Interviewer: The target is citrate lyase holo-[acyl-carrier protein] synthase from Bombilactobacillus bombi.

Target sequence: MVKNIFTSGLEQSITDILASRDRRVAIQHQILQTYPHQTLVDIKLNIPGPIKNNSALHKLFTAGYQRLENFLGTDIKVILEDNLPTGNEAFLICSQSAEVIKRQTVVFEERDPLGRLFDLDVLSTTNLRAISRSDLDLPMRKCFLCQRPAKECARSRRHSVSELQNAISRLYQQEFQIKE

Starting minibinder: VDDRYIILYLFYDNGGSYKLTRDKETGKLTYEPFNPDEEDFDDVPDDNIFILDGDEFEKILREIKNQQEF

Structure prediction before any mutation:
């Protein structure tokens, strides 16, 4: 039996989510203004449902985030780490080009056991919006539950919020070997 | 991209598809149905796509109504 990890945490309203988007953009701009020759990596999770953070989700973020830092190597500097009701997020800078970093982040998203849960944006002063996978001729992000593009699954409503949440709860149990 | 408006794409897991628009200048929220097969949905950033259950969708509609009362 898989324990549901979405039973605790503060439910986030659409107003809360929109405010977090404004905050994210402001932070991204401030970082790129301060470090105009660096590449910015904005690290966050894709969490379905109104609970965007709790202790279990934070543990998932921390585990994947630590592996991502190791994967990216020693040429990174942590600028800000957020553990907010609207989600976990981290902002890193590094000296490698945005294209190199984007390719590495896509490898992490595709290969790490938690990779499909992560949404990794890569920005620079030459690209004030995040570099897309299509900019580099890379395949679209895959659905958490199947081999289809995530957008196709969303468009077709192939998976419910409950199904996606259950899949994340199973991933938590697998990652941490949780006993009942 | 557009500094004035934020557009979120909401997929109700038991029903329709909607665009939620916030005007950053006024703070007003509006929503309208859309057809993802008839628009350039594939270009939408993943961060702006939400899969919602019915309870979430009803809360969003209530927030929009309450905003219009102030």
């Amino acid at each position: 039996m898989v324990k549901n990890i979405f039973t605790s945490g503060l439910e986030q309203s659409i107003t809360d989510i929109l405010a977090s988007r404004d905050r994210r953009v402001a932070i991204q701009h401030q970082i790129l203004q301060t470090y105009p020759h660096q590449t910015l990596v904005d690290i966050k999770l894709n969490i379905p449902g109104p609970i965007k953070n709790n202790s279990a989700l934070h543990k998932l973020f921390t585990a994947g985030y630590q592996r991502l830092e190791n994967f990216l190597g020693t040429d990174i500097k942590v600028i800000l780490e957020d553990n907010l009701p609207t989600g976990n997020e981290a902002f890193l800078i590094c000296s490698q080009s945005a294209e190199v970093i984007k390719r590495q982040t896509v490898v992490f998203e595709e290969r790490d056991p938690l990779g499909r849960l992560f949404d990794l944006d890569v920005l620079s002063t030459t690209n004030l919006r995040a570099i897309s996978r299509s900019d580099l001729d890379l395949p679209m992000r895959k659905c958490f539950l199947c081999q289809r593009p995530a957008k196709e699954c969303a468009r077709s409503r192939r998976h419910s919020v409950s199904e996606l949440q259950n899949a994340i709860s199973r991933l938590y149990q697998q990652e941490f070997q949780i006993k009942e | 991209v557009d500094d004035r408006y934020i557009i979120l794409y909401l997929f109700y897991d038991n029903g329709g598809s909607y665009k939620l628009t916030r005007d950053k200048e006024t703070g007003k929220l509006t929503y309208e149905p859309f057809n993802p097969d008839e628009e350039d949905f594939d270009d939408v950033p993943d961060d702006n796509i939400f899969i919602l259950d019915g309870d979430e969708f009803e809360k969003i509609l209530r927030e929009i109504k309450n905003q219009q009362e102030f």

Designer: Every structure and every effect on binding here is computed, not measured.

Interviewer: What does V1Q+F11L do in round one?

Designer: Predicted binding is stronger, and this becomes the baseline. On the binder's first strand, Phe11 lay against the target's Ala154 and Arg155. The smaller Leu11 keeps Ala154 and meets Arg157 instead, while the binder's Asp37 picks up Arg155. Gln1 makes no lasting contact, so leucine's fit seems the likelier cause, though the mutations aren't separated.

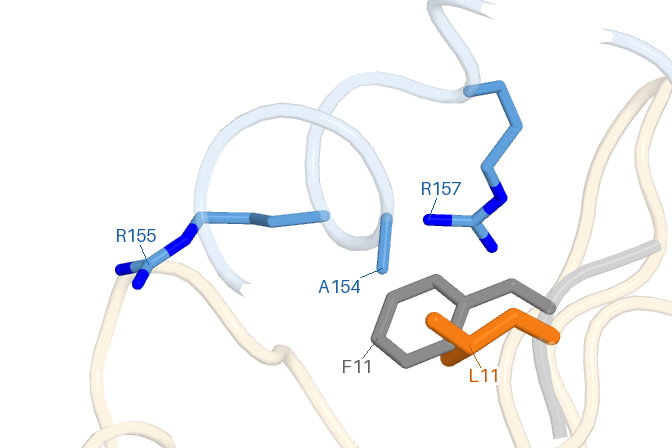
F11L beside the target's Ala154, Arg155 and Arg157, with the old side chain gray, the new one orange and target residues blue. Only one of the repeated predictions is pictured each time, with dashes for its possible hydrogen bonds; a bond that most other predictions lack is treated as absent in the text.

Interviewer: Round two is L8I+L20M+R22Q+I49L. What happens?

Designer: The modelled interface deteriorates sharply, and the baseline stays. The binder's Leu8, Leu20 and Arg22 covered Ile14 and Leu18 on a target helix, with Arg22 also pairing with the target's Asp22. The binder's Ile49 rested on Lys151. Reshaping that hydrophobic cover while removing a charge may be too much, but the variant has no reliable placement to inspect.

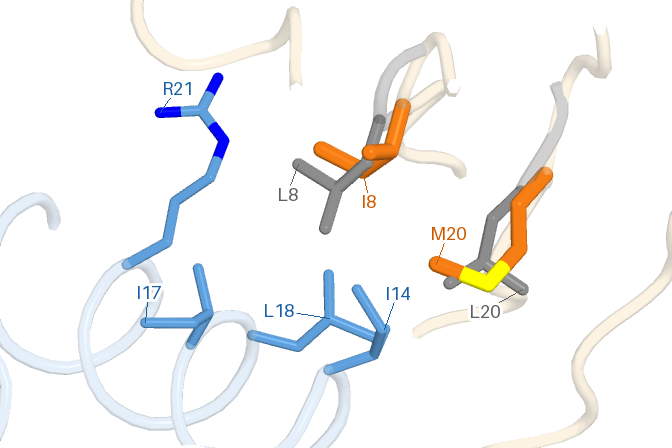
L8I and L20M near the target's Ile14, Ile17, Leu18 and Arg21.

Interviewer: And D3K+I6Q?

Designer: The pair is predicted to be harmless but no help, so it isn't kept. Binder position 3 goes from grazing the target's His29 to no stable contact. Gln6 lies against the target's Leu18, as isoleucine did, and adds hydrogen bonds to that residue's backbone and to Asp22. Lost contacts from the binder's Leu29 and Glu63 may offset those gains.

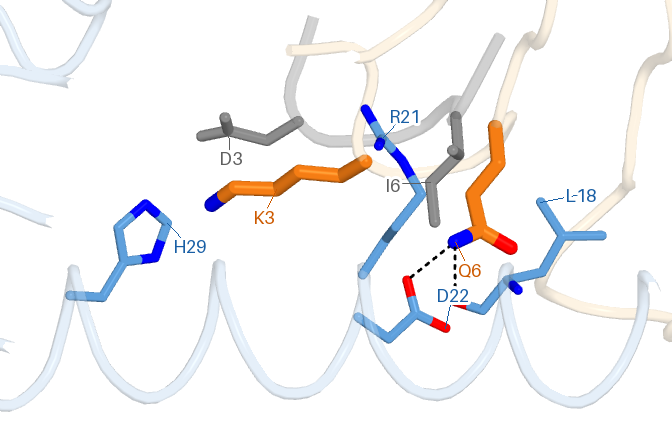
I6Q and D3K with the target's Leu18, Arg21, Asp22 and His29.

Interviewer: What about D53P alone?

Designer: Predicted affinity rises, giving a new baseline. Asp53, in the loop before the binder's helix, hardly reached the target's Val161. Proline nestles against both Val161 and Pro50, although the binder's Glu56 loses its contacts with Gly49 and Pro50. A nonpolar ring plausibly suits those neighbours better than a carboxylate, and it may also stiffen the loop.

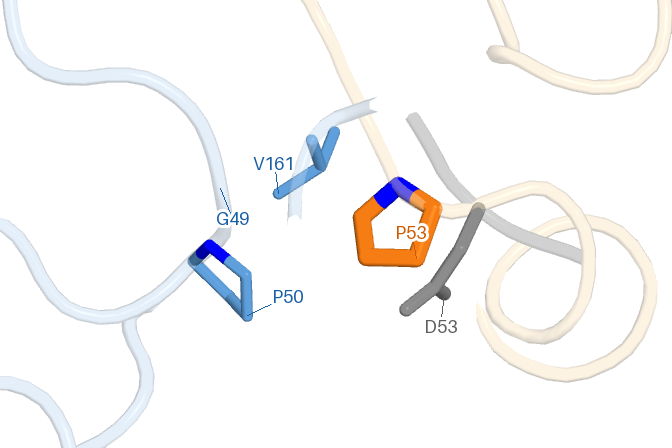
D53P next to the target's Gly49, Pro50 and Val161.

Interviewer: How does S17A fare?

Designer: Predicted binding is essentially unchanged, and serine stays. Alanine lacks the hydroxyl, so this strand position gives up its hydrogen bond to the target's Arg157. The binder's Leu11 and Tyr12 lose touch with that arginine too, which suggests these contacts are dispensable here.

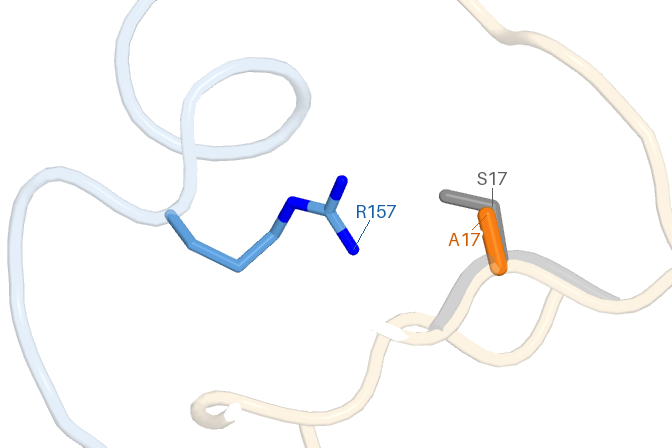
S17A beside the target's Arg157.

Interviewer: Round six tries L10Q+V44E. What comes of it?

Designer: This is expected to be a much weaker binder, and it is dropped. The binder's Leu10 sat at the edge of the target's Ile14, and Val44 bonded to Lys151 through its backbone. With no dependable pose, I can only infer that polar replacements might disturb the strand's packing or the loop's shape.

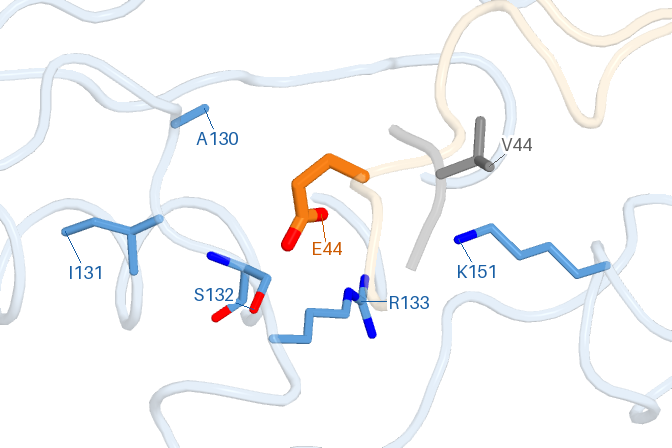
V44E laid onto the earlier design's pose, with the target's Ala130, Ile131, Ser132, Arg133 and Lys151.

Interviewer: What is the result of L8K+F41Y?

Designer: Predicted affinity falls steeply, so the baseline holds. The binder's Leu8 touched the target's Leu18, and Phe41 lay along Lys151 and Arg155. Again the model finds no convincing arrangement. A charge beside Leu18 could be costly, but so could tyrosine's added hydroxyl. Both variants that replace Leu8 do badly, though neither changes it alone.

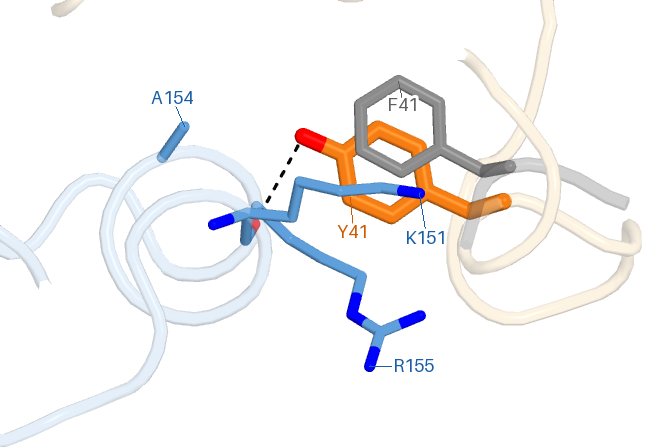
F41Y with the target's Lys151, Ala154 and Arg155.

Interviewer: Next is D2L+D47S+I51L+E56Q. How does it compare?

Designer: The modelled interface improves, and all four are carried forward. The binder's Leu2 reaches the target's Val25 and His29, where aspartate had no regular partner. In a binder loop, Asp47 formed salt bridges with Arg24 and Lys44 but sat close to the target's acidic Asp119 and Asp121. Ser47 sheds both the bridges and the repulsion, keeping backbone hydrogen bonds to Arg21 and Asp119.

On the binder's helix, Gln56 turns a like-charge encounter with the target's Glu11 into a hydrogen bond and touches Pro50. The binder's Leu51 keeps the backbone bond to Gly49 and the contact with Ala154, but loses Leu164. Added hydrophobic contact and less repulsion could both contribute.

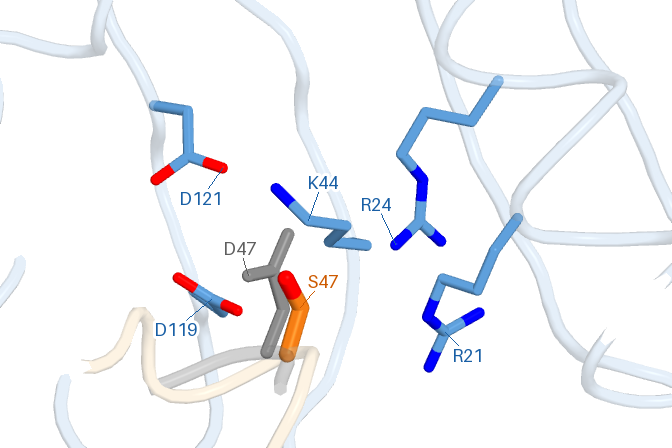
D47S among the target's Arg21, Arg24, Lys44, Asp119 and Asp121.

Interviewer: What follows from Q56E+Q67E?

Designer: Predicted binding is weaker, and both glutamines stay. The binder's Glu56 still touches the target's Pro50, but faces Glu11 with a like charge in place of the hydrogen bond. Glu67 retains glutamine's bond to Thr15. The binder's Arg22 and Asp37 also lose their salt bridges. Renewed repulsion is a plausible cause, though position 67 may share the blame.

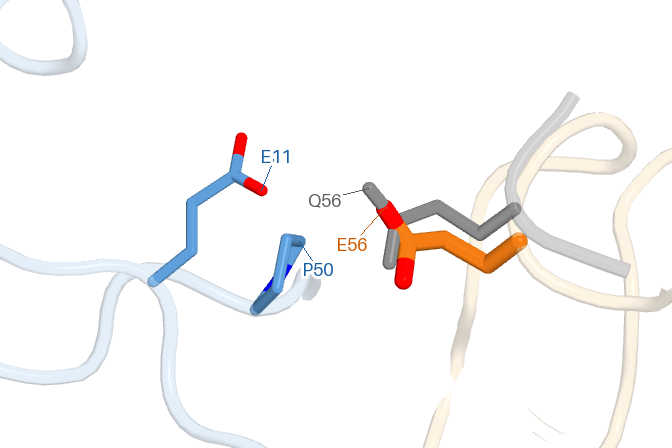
Q56E near the target's Glu11 and Pro50.

Interviewer: And F57Q, in the same binder helix?

Designer: It is predicted to be harmless, with no gain to carry forward. Neither phenylalanine nor glutamine makes sustained contact with the target, which probably explains the indifference.

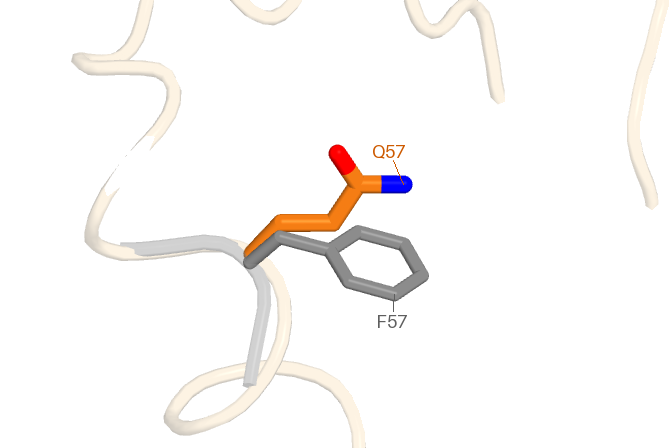
F57Q, with no target residue close enough to be drawn.

Interviewer: Round eleven brings L29W+N48Q+L52I+Q67E. What does the model say?

Designer: The set is predicted to be harmful and is set aside. The binder's Trp29 and Gln48 rest more fully on the target's Leu18 and Arg21 than their predecessors did, and Glu67 leans on Thr15 while keeping its hydrogen bond. Ile52 no longer brushes Gly49, and the binder's Ser47 loses its backbone bond to Arg21. These contacts don't clearly explain the decline.

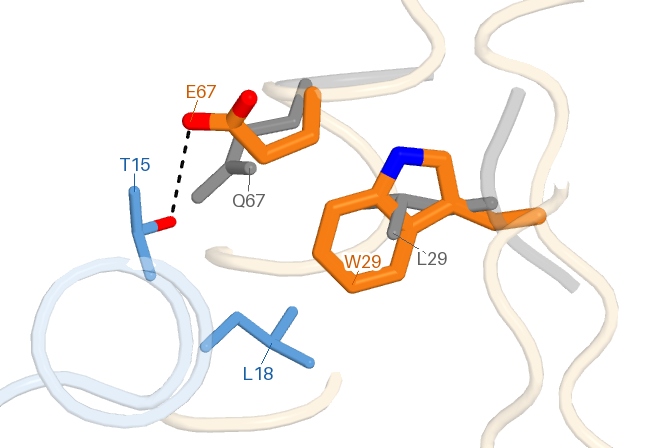
Q67E and L29W with the target's Thr15 and Leu18.

Interviewer: How about S17A+D37N+S47E+N48D?

Designer: Predicted affinity holds level, so the baseline remains. In the binder, Ala17 again gives up the bond to Arg157, and Asn37 loses the salt bridge to Arg155. Glu47 gains bridges to the target's Arg21 and Lys44, and Asp48 gains one to Arg21, but Glu47 also puts negative charge back near Asp119 and Asp121. The gains and costs may cancel.

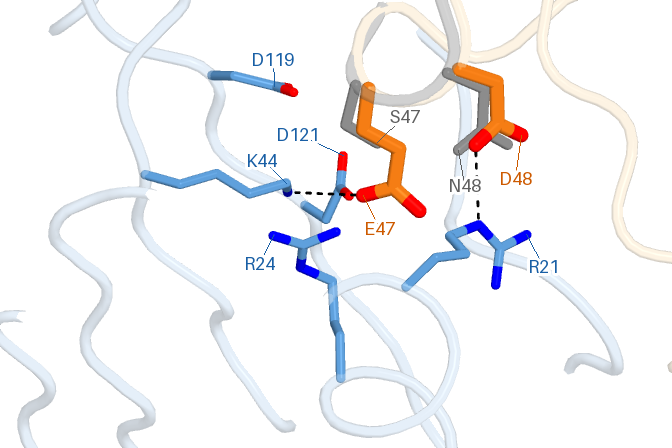
S47E and N48D among the target's Arg21, Arg24, Lys44, Asp119 and Asp121.

Interviewer: What does D37W+V44Q+E63Y+Q67T do?

Designer: The modelled interface deteriorates, and none is kept. The binder's Trp37 lies against the target's Arg155 and Ser156 but cannot form aspartate's salt bridge. Gln44 preserves the backbone bond to Lys151. On the binder's helix, Tyr63 trades a hydrogen bond to Ile14's backbone for packing on Ile14 and Thr15, while the shorter Thr67 loses the bond to Thr15. The new packing perhaps fails to repay the lost polar contacts.

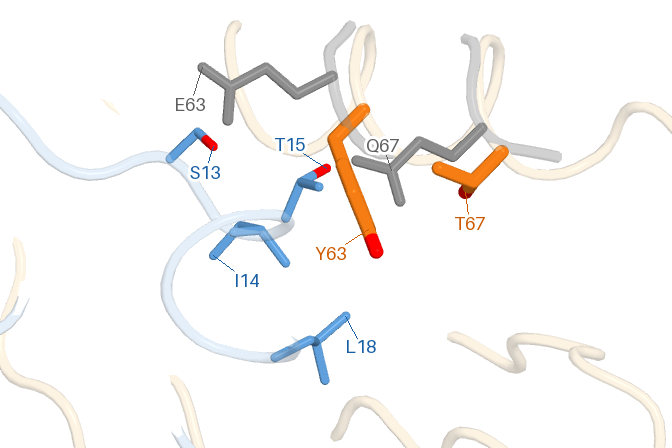
E63Y and Q67T beside the target's Ser13, Ile14, Thr15 and Leu18.

Interviewer: And E25L?

Designer: Predicted binding stays about the same, and glutamate remains. This binder loop position has no consistent target partner with either side chain, so the added hydrophobic surface apparently has nothing to cover.

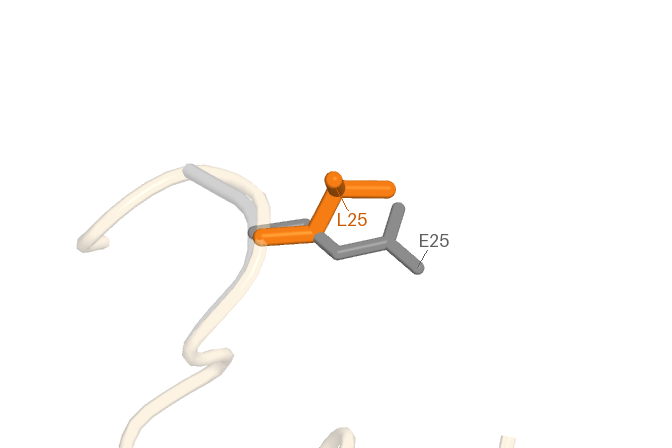
E25L, with no target residue near enough to be shown.

Interviewer: What happens with D43W+F50D?

Designer: The modelled interface is no better or worse, and the pair isn't adopted. The binder's Trp43 only skims the target's Ser134 and Lys151, little more than aspartate managed. Phe50 lay against the target's Ile17, Arg21 and Lys52, whereas Asp50 forms a salt bridge with Lys52. That may compensate for the lost packing, even with the binder's Arg22 losing its own bridge.

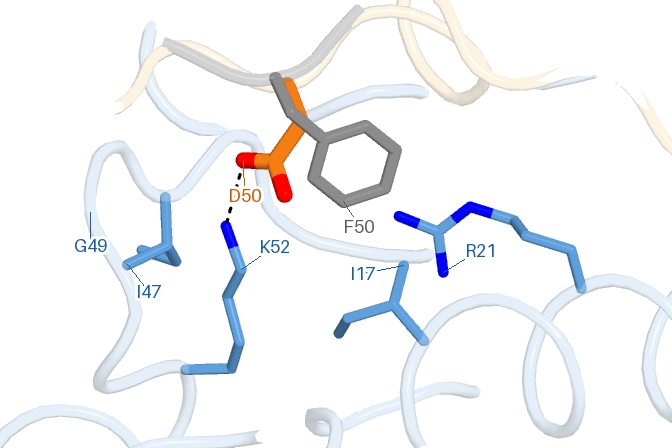
F50D with the target's Ile17, Arg21, Ile47, Gly49 and Lys52.

Interviewer: Which design comes out best overall?

Designer: The baseline from round eight, carrying V1Q+D2L+F11L+D47S+I51L+D53P+E56Q. It is expected to be a much stronger binder than the start, and its interface is confidently modelled.

Final sequence: QLDRYIILYLLYDNGGSYKLTRDKETGKLTYEPFNPDEEDFDDVPDSNIFLLPGDQFEKILREIKNQQEF

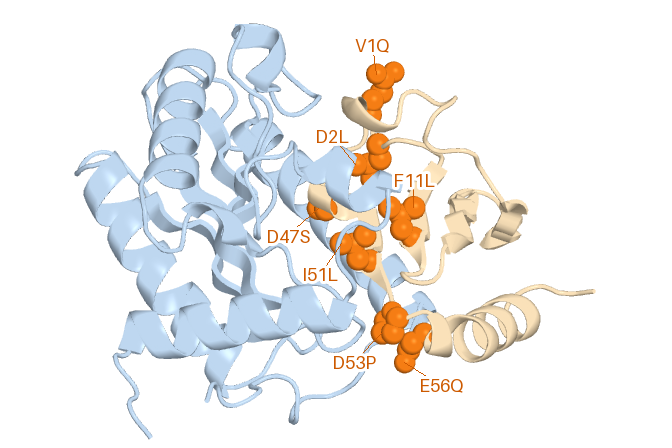
The whole final complex, with the target pale blue, the binder pale orange and side chains that differ from the start as orange spheres.

Interviewer: So what does this target want from a binder?

Designer: The predictions favor hydrophobic cover for the target's Ile14 and Leu18, supplied by the binder's Leu8, Leu10 and Leu20. They favor proline at binder position 53 against Pro50 and Val161, the only gain traced to a single mutation. Leucines at 2 and 11 belong to improved designs, meeting the target's Val25 and Ala154 respectively.

Around the target's Lys151 and Arg155, the favored design keeps the binder's Phe41, acidic Asp42 and Asp46, and the backbone bond from Val44. Neutral polar side chains suit binder position 56, facing Glu11, and position 47, near Asp119 and Asp121, although an acid at 47 is tolerated alongside other changes.

The predictions argue for caution in replacing the binder's Leu8 or Gln67, since every variant that does so loses ground, always with other mutations present. They give no reason to alter positions 25 and 57, which lack target partners, or to add bulky side chains at the expense of existing hydrogen bonds and salt bridges.